Side-chain changes in a minibinder for N-acetyldiaminopimelate deacetylase

The binder covered a mostly helical surface, bordered by a strand, near the N-terminus of N-acetyldiaminopimelate deacetylase from Bacillus licheniformis. All structures and binding effects described here were predicted by a model, and experiments might show something different.

Target sequence: MKLDELAAIRRDLHQIPELGFQEYKTQAYLLNHLAKHPEGRIEIEKWRTGLFVKVKGTAPEKILAYRADMDGLSIREDTGYSFSSVHQDRMHACGHDFHMTIALGIIDHFVRHPVKQDLLFLFQPAEEGPGGAEPMLESDLFKKWEPSMITALHIAPELPVGTIGTKSGLLFANTSELVIELEGKGGHAAYPHLAEDMVVAASSLVTQMQSIVARNVDPLDSAVITIGTITGGSAQNIIAQEARLEGTIRTLSPASMEQVKKRIEAMVRGLETAYQCSGKVSYPAAYYQVCNSSDLVEDFMQFVSENGLAEVVRSKEAMTGEDFGYMLKKYPGFMFWLGVDSPYGLHHAKLQPKEEALETAVRVMTAYFSSKAN

Starting binder, 63 residues: GEELSPSERRRLKRERQREFERLIREAIRDGDFEEVYRLFSKAFTRGLFNEEIRDLLRKFIFQ

Predicted starting complex, target first:
């Protein structure tokens, strides 16, 4: 598939961003594209709003898989593109339009140029939330088409076109959303002794939680607790009966994530006693670490470099949330960064990845699978 | 049972395709989006997609 065809597909997908498990037009678009292939060359199974697409091998003994996420974000696009999102306050601001396009390009290549092994393409919904990887893994379809290895990529705004980046072991941290809701007895501002002030309680909790990172997390590990919003109260002369904290937790290990959550919950229980209030802690979305299979990713990096397919850089760990980690928990495989040279980063309304990177990714992955799947 | 000739199979397939085209157009006119996706999915699974059905789907997605 030529660059102009890849770009046209990406631009079509860019126009129809949809939230997790609501990707109806996106799924229909993908099916419409896949229907052009000769009968009998691919097998397609729907799973919720996602797809399992198997490209038949000539004498398959195993399955190699490739994953592309599908969902967009609640972001008002501000790129100025003629192909900007037609869905109000929705945008592919994490490059999932690129990821799907690359997967279609790889499929097109192997439909026309079969290899020995079956290739399985996973179009996964709901990466940005509520999380599609784990329920997809638990599906009967995944048991039917169990891969021997699984790969994925993510666009990297900071890397040049023609560059890929990855590393052995931990690539992306464990992450969790955090919500804390406090409720107490409100009252008139002039009579604080008759009330329990939830603005004061919430403010105290925000500062206390930082001690978890400094004093409770192993010094040889790393954690971040960020409270991005604090809200409370209804009027300046009313002592707040409610407060809400929204934030994130990021750790380099699953054990530290468990410890941080346990400590937060203990601090909320202590706060309940100290401020005579009730607190509810919840974690609306959580993502397991992305940890690459060292032997596979080192082999991949060497293959790409030796064959001049792209420039290879060794990445550092990132605190980015990515639910592909659930698939790597179960199956050997890896994820890598694809350079797209955007002046604006992921989740930005002006994200502008260079479309030439589509061709780089298809070239890298078709060469790699040709090497591993014959 | 008597097997259909190649030409009879092609004619029957085109008749089924036209039926799906009609049903899809009706569902689009009625604004029944769930029925539209159900009909496209069914046509795809049965190997009945053609240029007209693909064109209808593209127009529906981008309208």
């Amino acid at each position: 598939m030529k660059l102009d065809e890849l770009a046209a597909i990406r631009r079509d997908l860019h126009q129809i961003p949809e939230l997790g498990f609501q990707e109806y037009k996106t799924q229909a678009y993908l099916l419409n594209h896949l229907a052009k292939h000769p009968e009998g060359r691919i097998e397609i199974e729907k799973w919720r709003t996602g797809l399992f697409v198997k490209v038949k091998g000539t004498a398959p003994e195993k399955i190699l898989a490739y994953r592309a996420d599908m969902d967009g974000l609640s972001i008002r696009e501000d790129t100025g593109y003629s192909f900007s999102s037609v869905h109000q306050d929705r945008m592919h601001a994490c490059g999932h339009d690129f990821h799907m396009t690359i997967a279609l390009g790889i499929i097109d290549h192997f439909v026309r140029h079969p290899v020995k092994q079956d290739l399985l393409f996973l179009f996964q919904p709901a990466e940005e939330g509520p999380g599609g990887a784990e329920p997809m893994l638990e599906s009967d379809l995944f048991k039917k088409w169990e891969p021997s290895m699984i790969t994925a990529l993510h666009i990297a705004p900071e890397l040049p076109v023609g560059t890929i980046g990855t590393k052995s072991g931990l690539l992306f941290a464990n992450t969790s959303e955090l919500v804390i809701e406090l409720e107490g007895k409100g009252g008139h501002a002039a009579y604080p002794h008759l009330a329990e002030d939830m603005v004061v309680a919430a403010s105290s909790l925000v500062t206390q939680m930082q001690s978890i990172v400094a004093r409770n997390v192993d010094p040889l590990d790393s954690a971040v607790i960020t409270i991005g919003t604090i809200t409370g109260g209804s009027a300046q002369n009313i002592i707040a009966q409610e407060a809400r904290l929204e934030g994130t937790i990021r750790t380099l290990s699953p054990a530290s994530m468990e410890q941080v959550k346990k400590r937060i919950e203990a601090m909320v229980r202590g706060l309940e006693t100290a401020y005579q209030c009730s607190g509810k802690v919840s974690y609306p979305a959580a993502y397991y670490q992305v940890c690459n299979s060292s032997d596979l990713v080192e082999d991949f990096m060497q293959f790409v470099s030796e064959n001049g397919l792209a420039e290879v850089v060794r990445s550092k760990e990132a605190m980015t949330g990515e639910d592909f980690g659930y698939m790597l928990k179960k199956y050997p495989g890896f994820m890598f960064w694809l350079g797209v040279d955007s002046p604006y980063g992921l989740h930005h309304a002006k994200l502008q990845p260079k479309e030439e990177a589509l061709e780089t990714a298809v070239r890298v992955m078709t060469a790699y699978f040709s090497s591993k799947a014959n | 049972g008597e097997e259909l000739s190649p030409s009879e199979r092609r004619r029957l397939k085109r008749e089924r395709q036209r039926e799906f085209e009609r049903l899809i157009r009706e569902a689009i006119r009625d604004g029944d989006f769930e029925e539209v996706y159900r009909l496209f999915s069914k046509a795809f699974t049965r190997g009945l997609f053609n240029e007209e059905i693909r064109d209808l789907l593209r127009k529906f997605i981008f309208q």

The binder met this surface with its second and third helices and the loop between them. Every mutation was in the binder, and each mutant was compared with the parent sequence, meaning the best design up to that point.

The first mutant combined Y37F in helix 2 with L57P in helix 3 and was strongly disfavored by the calculation. Y37 had rested against target Y24 and A28, and L57 against target A28 and N32, but the mutant could not be placed reliably. Proline lacks the backbone NH that a helix needs and was the likelier cause, although removal of the tyrosine hydroxyl was not tested separately. Neither mutation was kept.

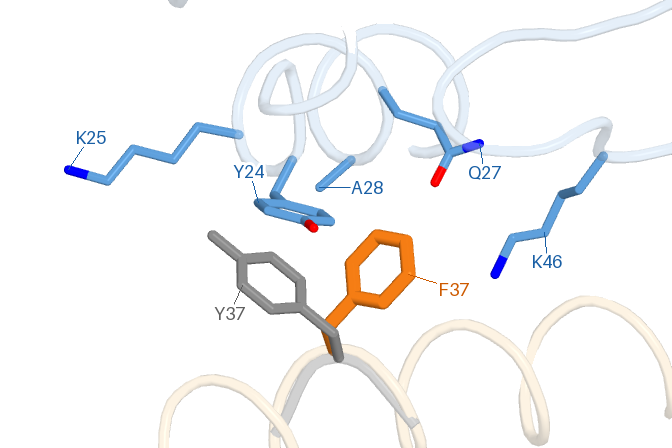
Y37F laid onto the parent's pose, with the old side chain in gray, the new one in orange, and target Y24, K25, Q27, A28 and K46 in blue. The close-ups each come from a single predicted structure, whose polar contacts are dashed; only those that persist from model to model count as bonds in the text.

S41Y, in helix 2, was predicted to stabilize the complex. Serine had formed a hydrogen bond with target K46, whereas tyrosine packed against both that lysine and target L31. The ring probably covered nonpolar surface beyond the reach of serine. Y41 entered the parent sequence.

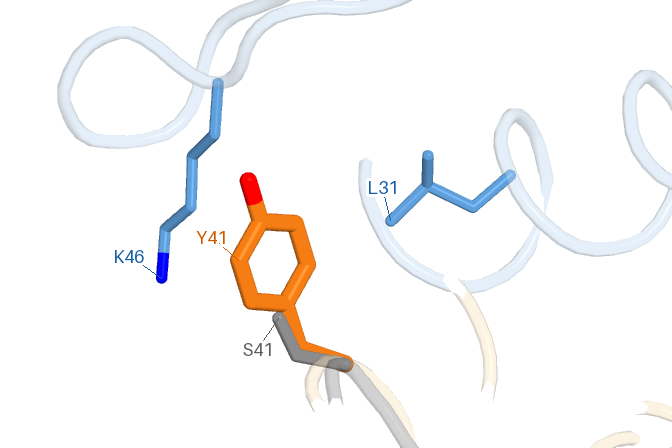
S41Y beside target L31 and K46.

F33D, earlier in the same helix, gave a large predicted gain and was carried forward. Neither the phenylalanine nor the aspartate touched the target consistently, so the contacts did not explain the result.

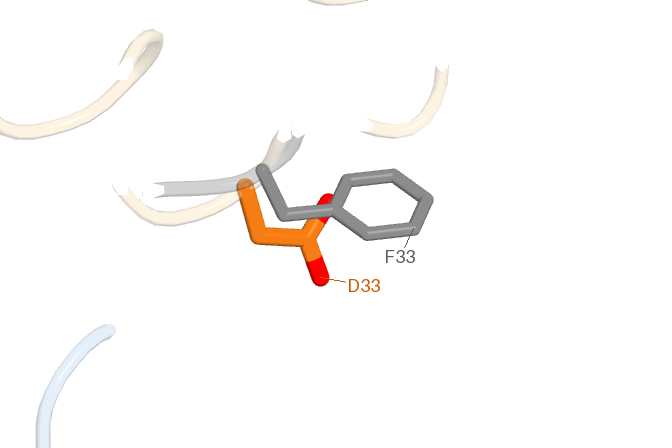
F33D, with no target residue near enough to be drawn.

The next mutant carried D33F, Y37A, F44V and L57M, and the calculation favored it. The restored F33 now lay against target Y24, which A37 only grazed. V44 kept the contact with target A35 but gave up those of F44 with target L31 and I44, while M57 took the place of leucine against target A28 and N32. Elsewhere, binder Y41 gained hydrogen bonds to target E45 and the backbone of target I44, binder R54 let go of target N32, and binder R58 lost its salt bridge to target D12. Smaller side chains may have let helix 2 settle differently, but no single mutation could be credited. All four passed into the parent sequence.

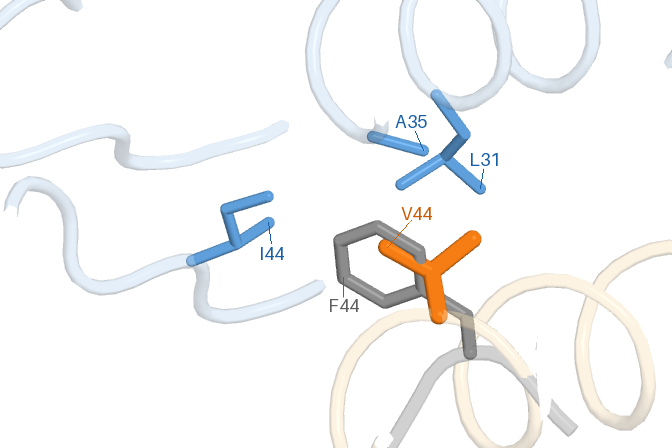
F44V with target L31, A35 and I44.

Pairing F33D with F40N, both in helix 2, produced a predicted gain. Position 33 stayed against target Y24, while position 40 exchanged packing on target A28 for a hydrogen bond to target N32, a natural partner for another amide. Binder Y41 shifted its hydrogen bonding to the backbone of target K46, and binder A37 and V44 settled against target Y24 and L31, respectively. Because F33D alone had been favored earlier, the share due to N40 was uncertain. Both were retained.

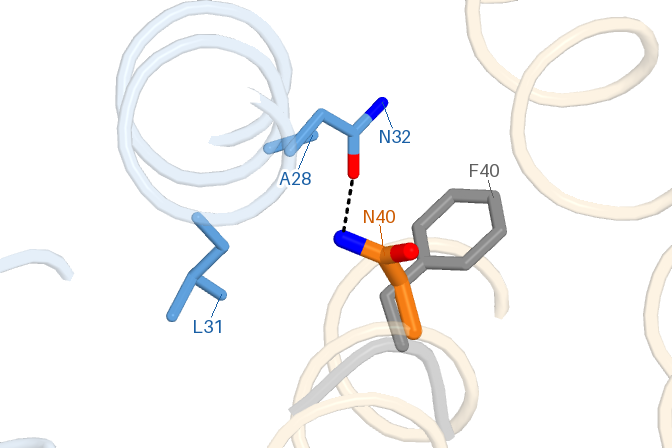
F40N among target A28, L31 and N32.

A37G together with I61A was predicted to destabilize the complex greatly, and the pair was dropped. In helix 3, I61 had nestled among target I16, K25, A28 and Y29, a site that alanine was too short to fill. G37 lost the packing on target Y24, and glycine may also have loosened helix 2.

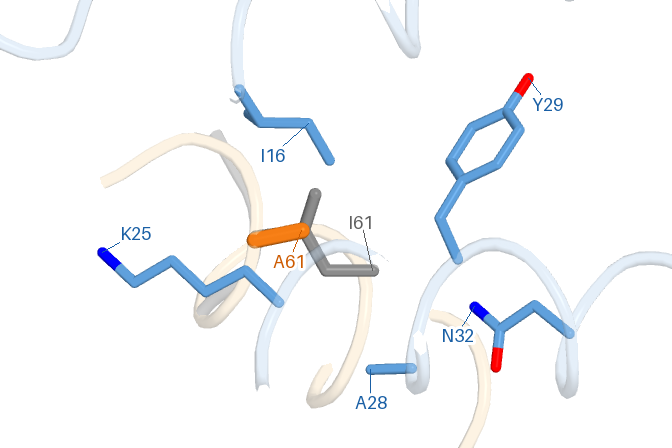
I61A with target I16, K25, A28 and Y29.

F49L, in the connecting loop, left predicted binding about the same and was not adopted. Phenylalanine had packed against target N32 and A35, whereas leucine merely brushed them. Close contact by an aromatic ring therefore seemed dispensable here.

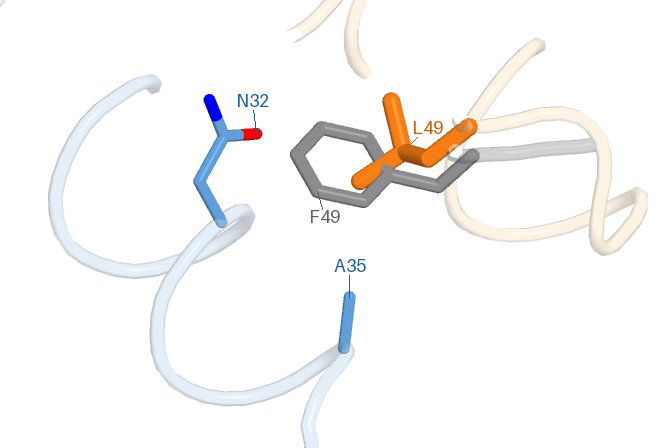
F49L next to target N32 and A35.

A mutant bearing F49H and F62N showed a large predicted loss and was set aside. H49 preserved the loop's packing and added a hydrogen bond to target N32. Near the end of helix 3, however, F62 had lain across target D12, Q15, I16 and Y29, and asparagine held none of these contacts. Loss of that ring was the more plausible cause.

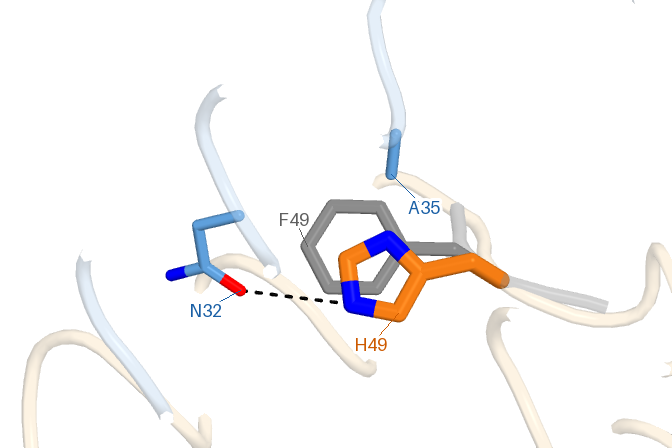
F49H next to target N32 and A35.

The combination of A37V, Y41F, F49T and K59A was heavily disfavored, and none was carried forward. No dependable bound arrangement emerged, so the cause remained open. Y41F removed a hydroxyl capable of hydrogen bonding, A37V added branched bulk near target Y24, and F49T shortened the loop side chain. Binder K59 had made no lasting contact with the target.

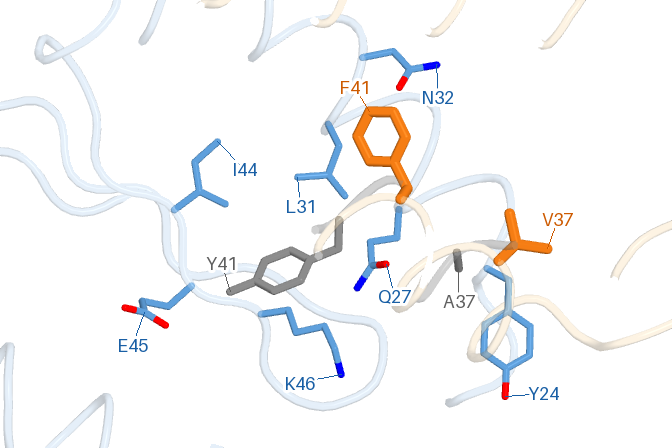
Y41F and A37V laid onto the parent's pose, near target Y24, L31, E45 and K46.

I61E alone brought a large predicted loss and was rejected. The model found no reliable placement for this mutant. A carboxylate is costly to remove from water, and it probably could not occupy the largely nonpolar site of isoleucine among target I16, A28 and Y29.

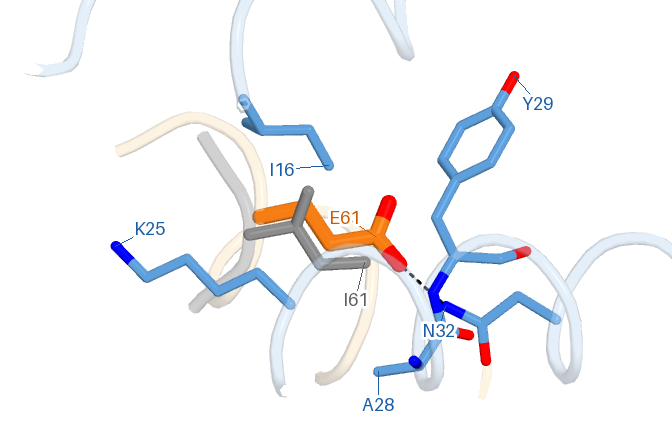
I61E with target I16, K25, A28 and Y29.

At the same position, I61M was roughly neutral in the calculation. Methionine stayed against target A28 and Y29 but lost the packing on target I16 and K25, while binder R58 regained its salt bridge to target D12. Another sizable hydrophobic side chain thus appeared acceptable, although the parent sequence kept isoleucine.

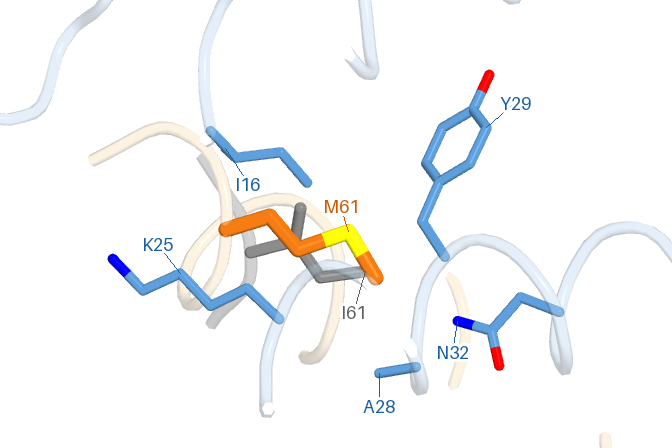
I61M with target I16, K25, A28 and Y29.

F62H was predicted to destabilize the complex, so F62 remained. Although aromatic, histidine is smaller and more polar than phenylalanine, and it made no persistent contact with the patch around target I16 and Y29. Binder F60 also lost its backbone hydrogen bond to target K25, and a new one from binder Q63 apparently did not make up for these losses.

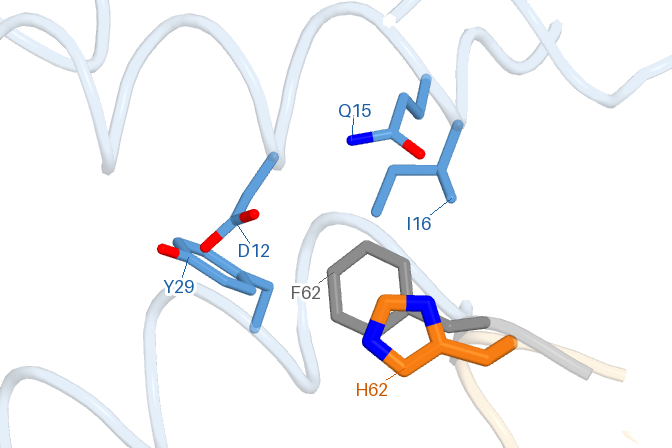
F62H with target D12, Q15, I16 and Y29.

The calculation strongly disfavored I61D, which was discarded. Aspartate only skimmed target I16, K25 and Y29, where isoleucine had packed, and the neighboring binder F62 lost contact with target I16. As with glutamate, a charged group seemed ill suited to this site, despite the nearby lysine.

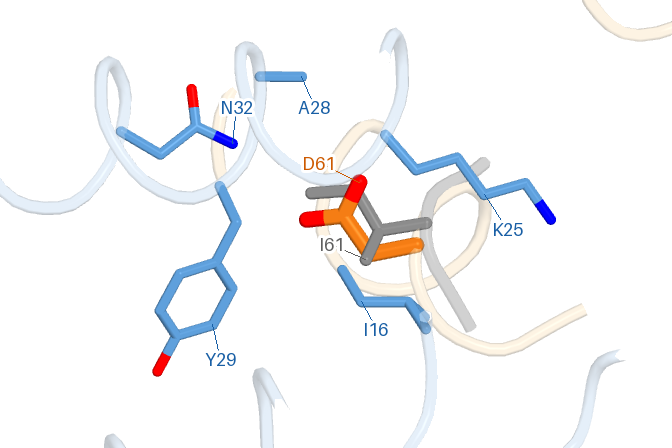
I61D with target I16, K25, A28 and Y29.

Introducing D33E, E34D, R58Y and F62G together led to a large predicted loss, leaving the parent sequence unchanged. Both acidic residues still lay against target Y24, and Y58 packed on target Y29, whereas arginine had only grazed target D12. G62, with no side chain, lost all the contacts of phenylalanine. This fitted the other replacements of F62, though its effect was not isolated here.

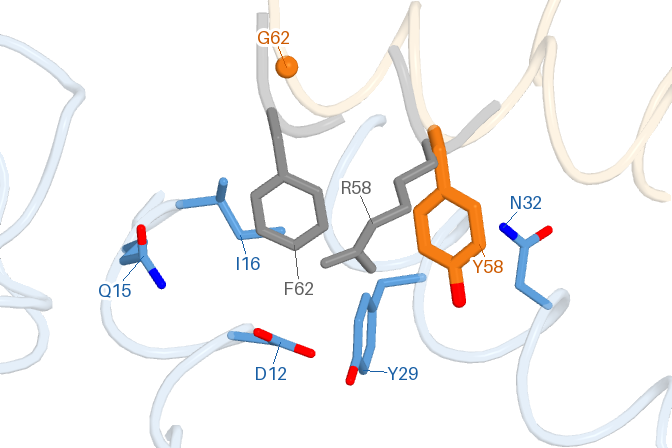
F62G and R58Y with target D12, Q15, I16 and Y29.

Y41Q was predicted to destabilize the complex severely and was not retained. Glutamine still reached target L31 and K46, but it lacked the tyrosine's packing on target E45 and its hydrogen bond to the backbone of target K46. A flexible amide was apparently no substitute for a broad, rigid ring tipped with a hydroxyl.

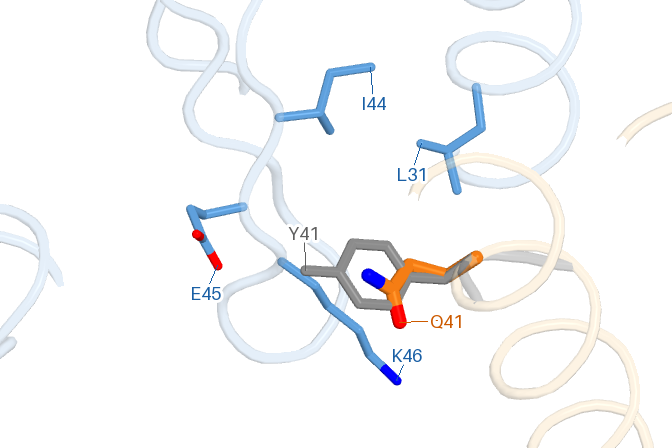
Y41Q beside target L31, I44, E45 and K46.

F49Y with M57Y was strongly disfavored by the calculation, and neither was kept. The mutant had no trustworthy position on the target. M57 had lightly touched target A28 and N32, and a bulky ring there may have crowded the target helix, especially with an enlarged residue 49 also near target N32.

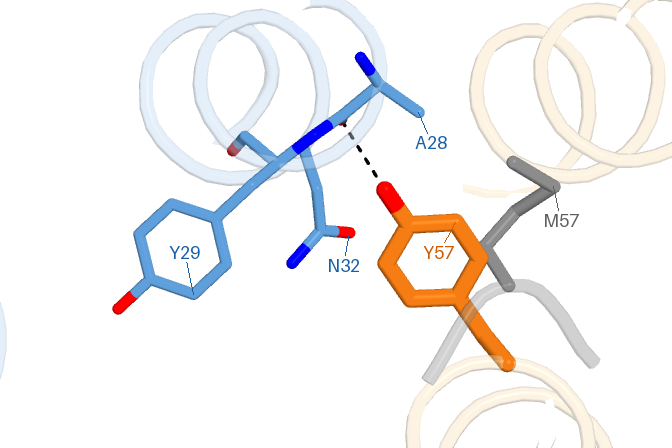
M57Y with target A28, Y29 and N32.

Combining E34F with F49Y gave a predicted loss, and the parent sequence stood. Both positions kept their partners, target Y24 for residue 34 and target N32 and A35 for residue 49, so their own contacts offered little explanation. Elsewhere, binder T45 and I61 lost packing on target I44 and K25, respectively. The milder outcome suggested that M57Y had contributed to the preceding loss.

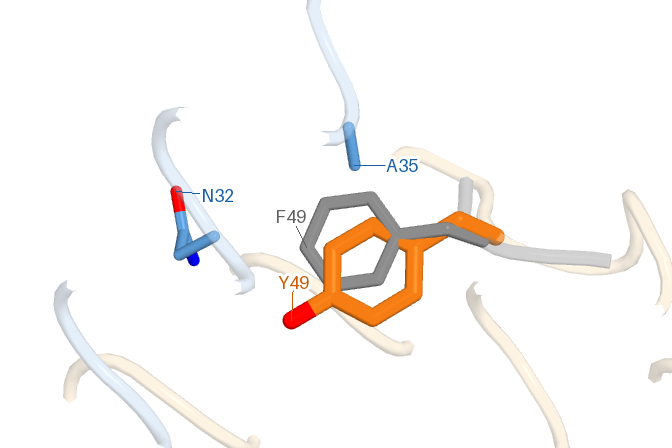
F49Y next to target N32 and A35.

The best design overall was the mutant produced by the F33D and F40N pair. It differed from the start by F33D, Y37A, F40N, S41Y, F44V and L57M, which together gave a large predicted gain and a confidently modelled interface.

Final binder: GEELSPSERRRLKRERQREFERLIREAIRDGDDEEVARLNYKAVTRGLFNEEIRDLMRKFIFQ

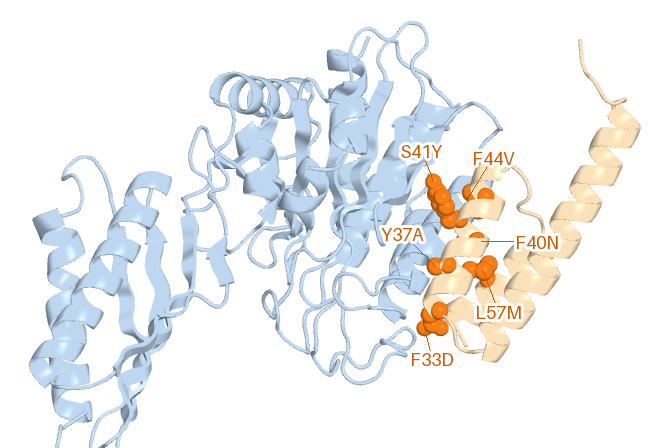
The final complex, with the target in pale blue, the binder in pale orange, and the side chains that differ from the start as orange spheres.

Against this target, the predictions favored an interface carried by binder positions 41, 61 and 62. Position 41 was best served by tyrosine, lying on target L31 and hydrogen bonding to the strand at target K46. Position 61 called for a sizable hydrophobic side chain, isoleucine or methionine, against target A28 and Y29, and position 62 for phenylalanine over target I16 and Y29. Around these, the calculation favored aspartate at 33 and accepted phenylalanine or leucine at 49, while A37, N40, V44 and M57 were supported only in combinations. It argued against a charge at 61, a small or polar residue at 62 and glutamine at 41, and, less certainly, against proline or a bulky ring at 57.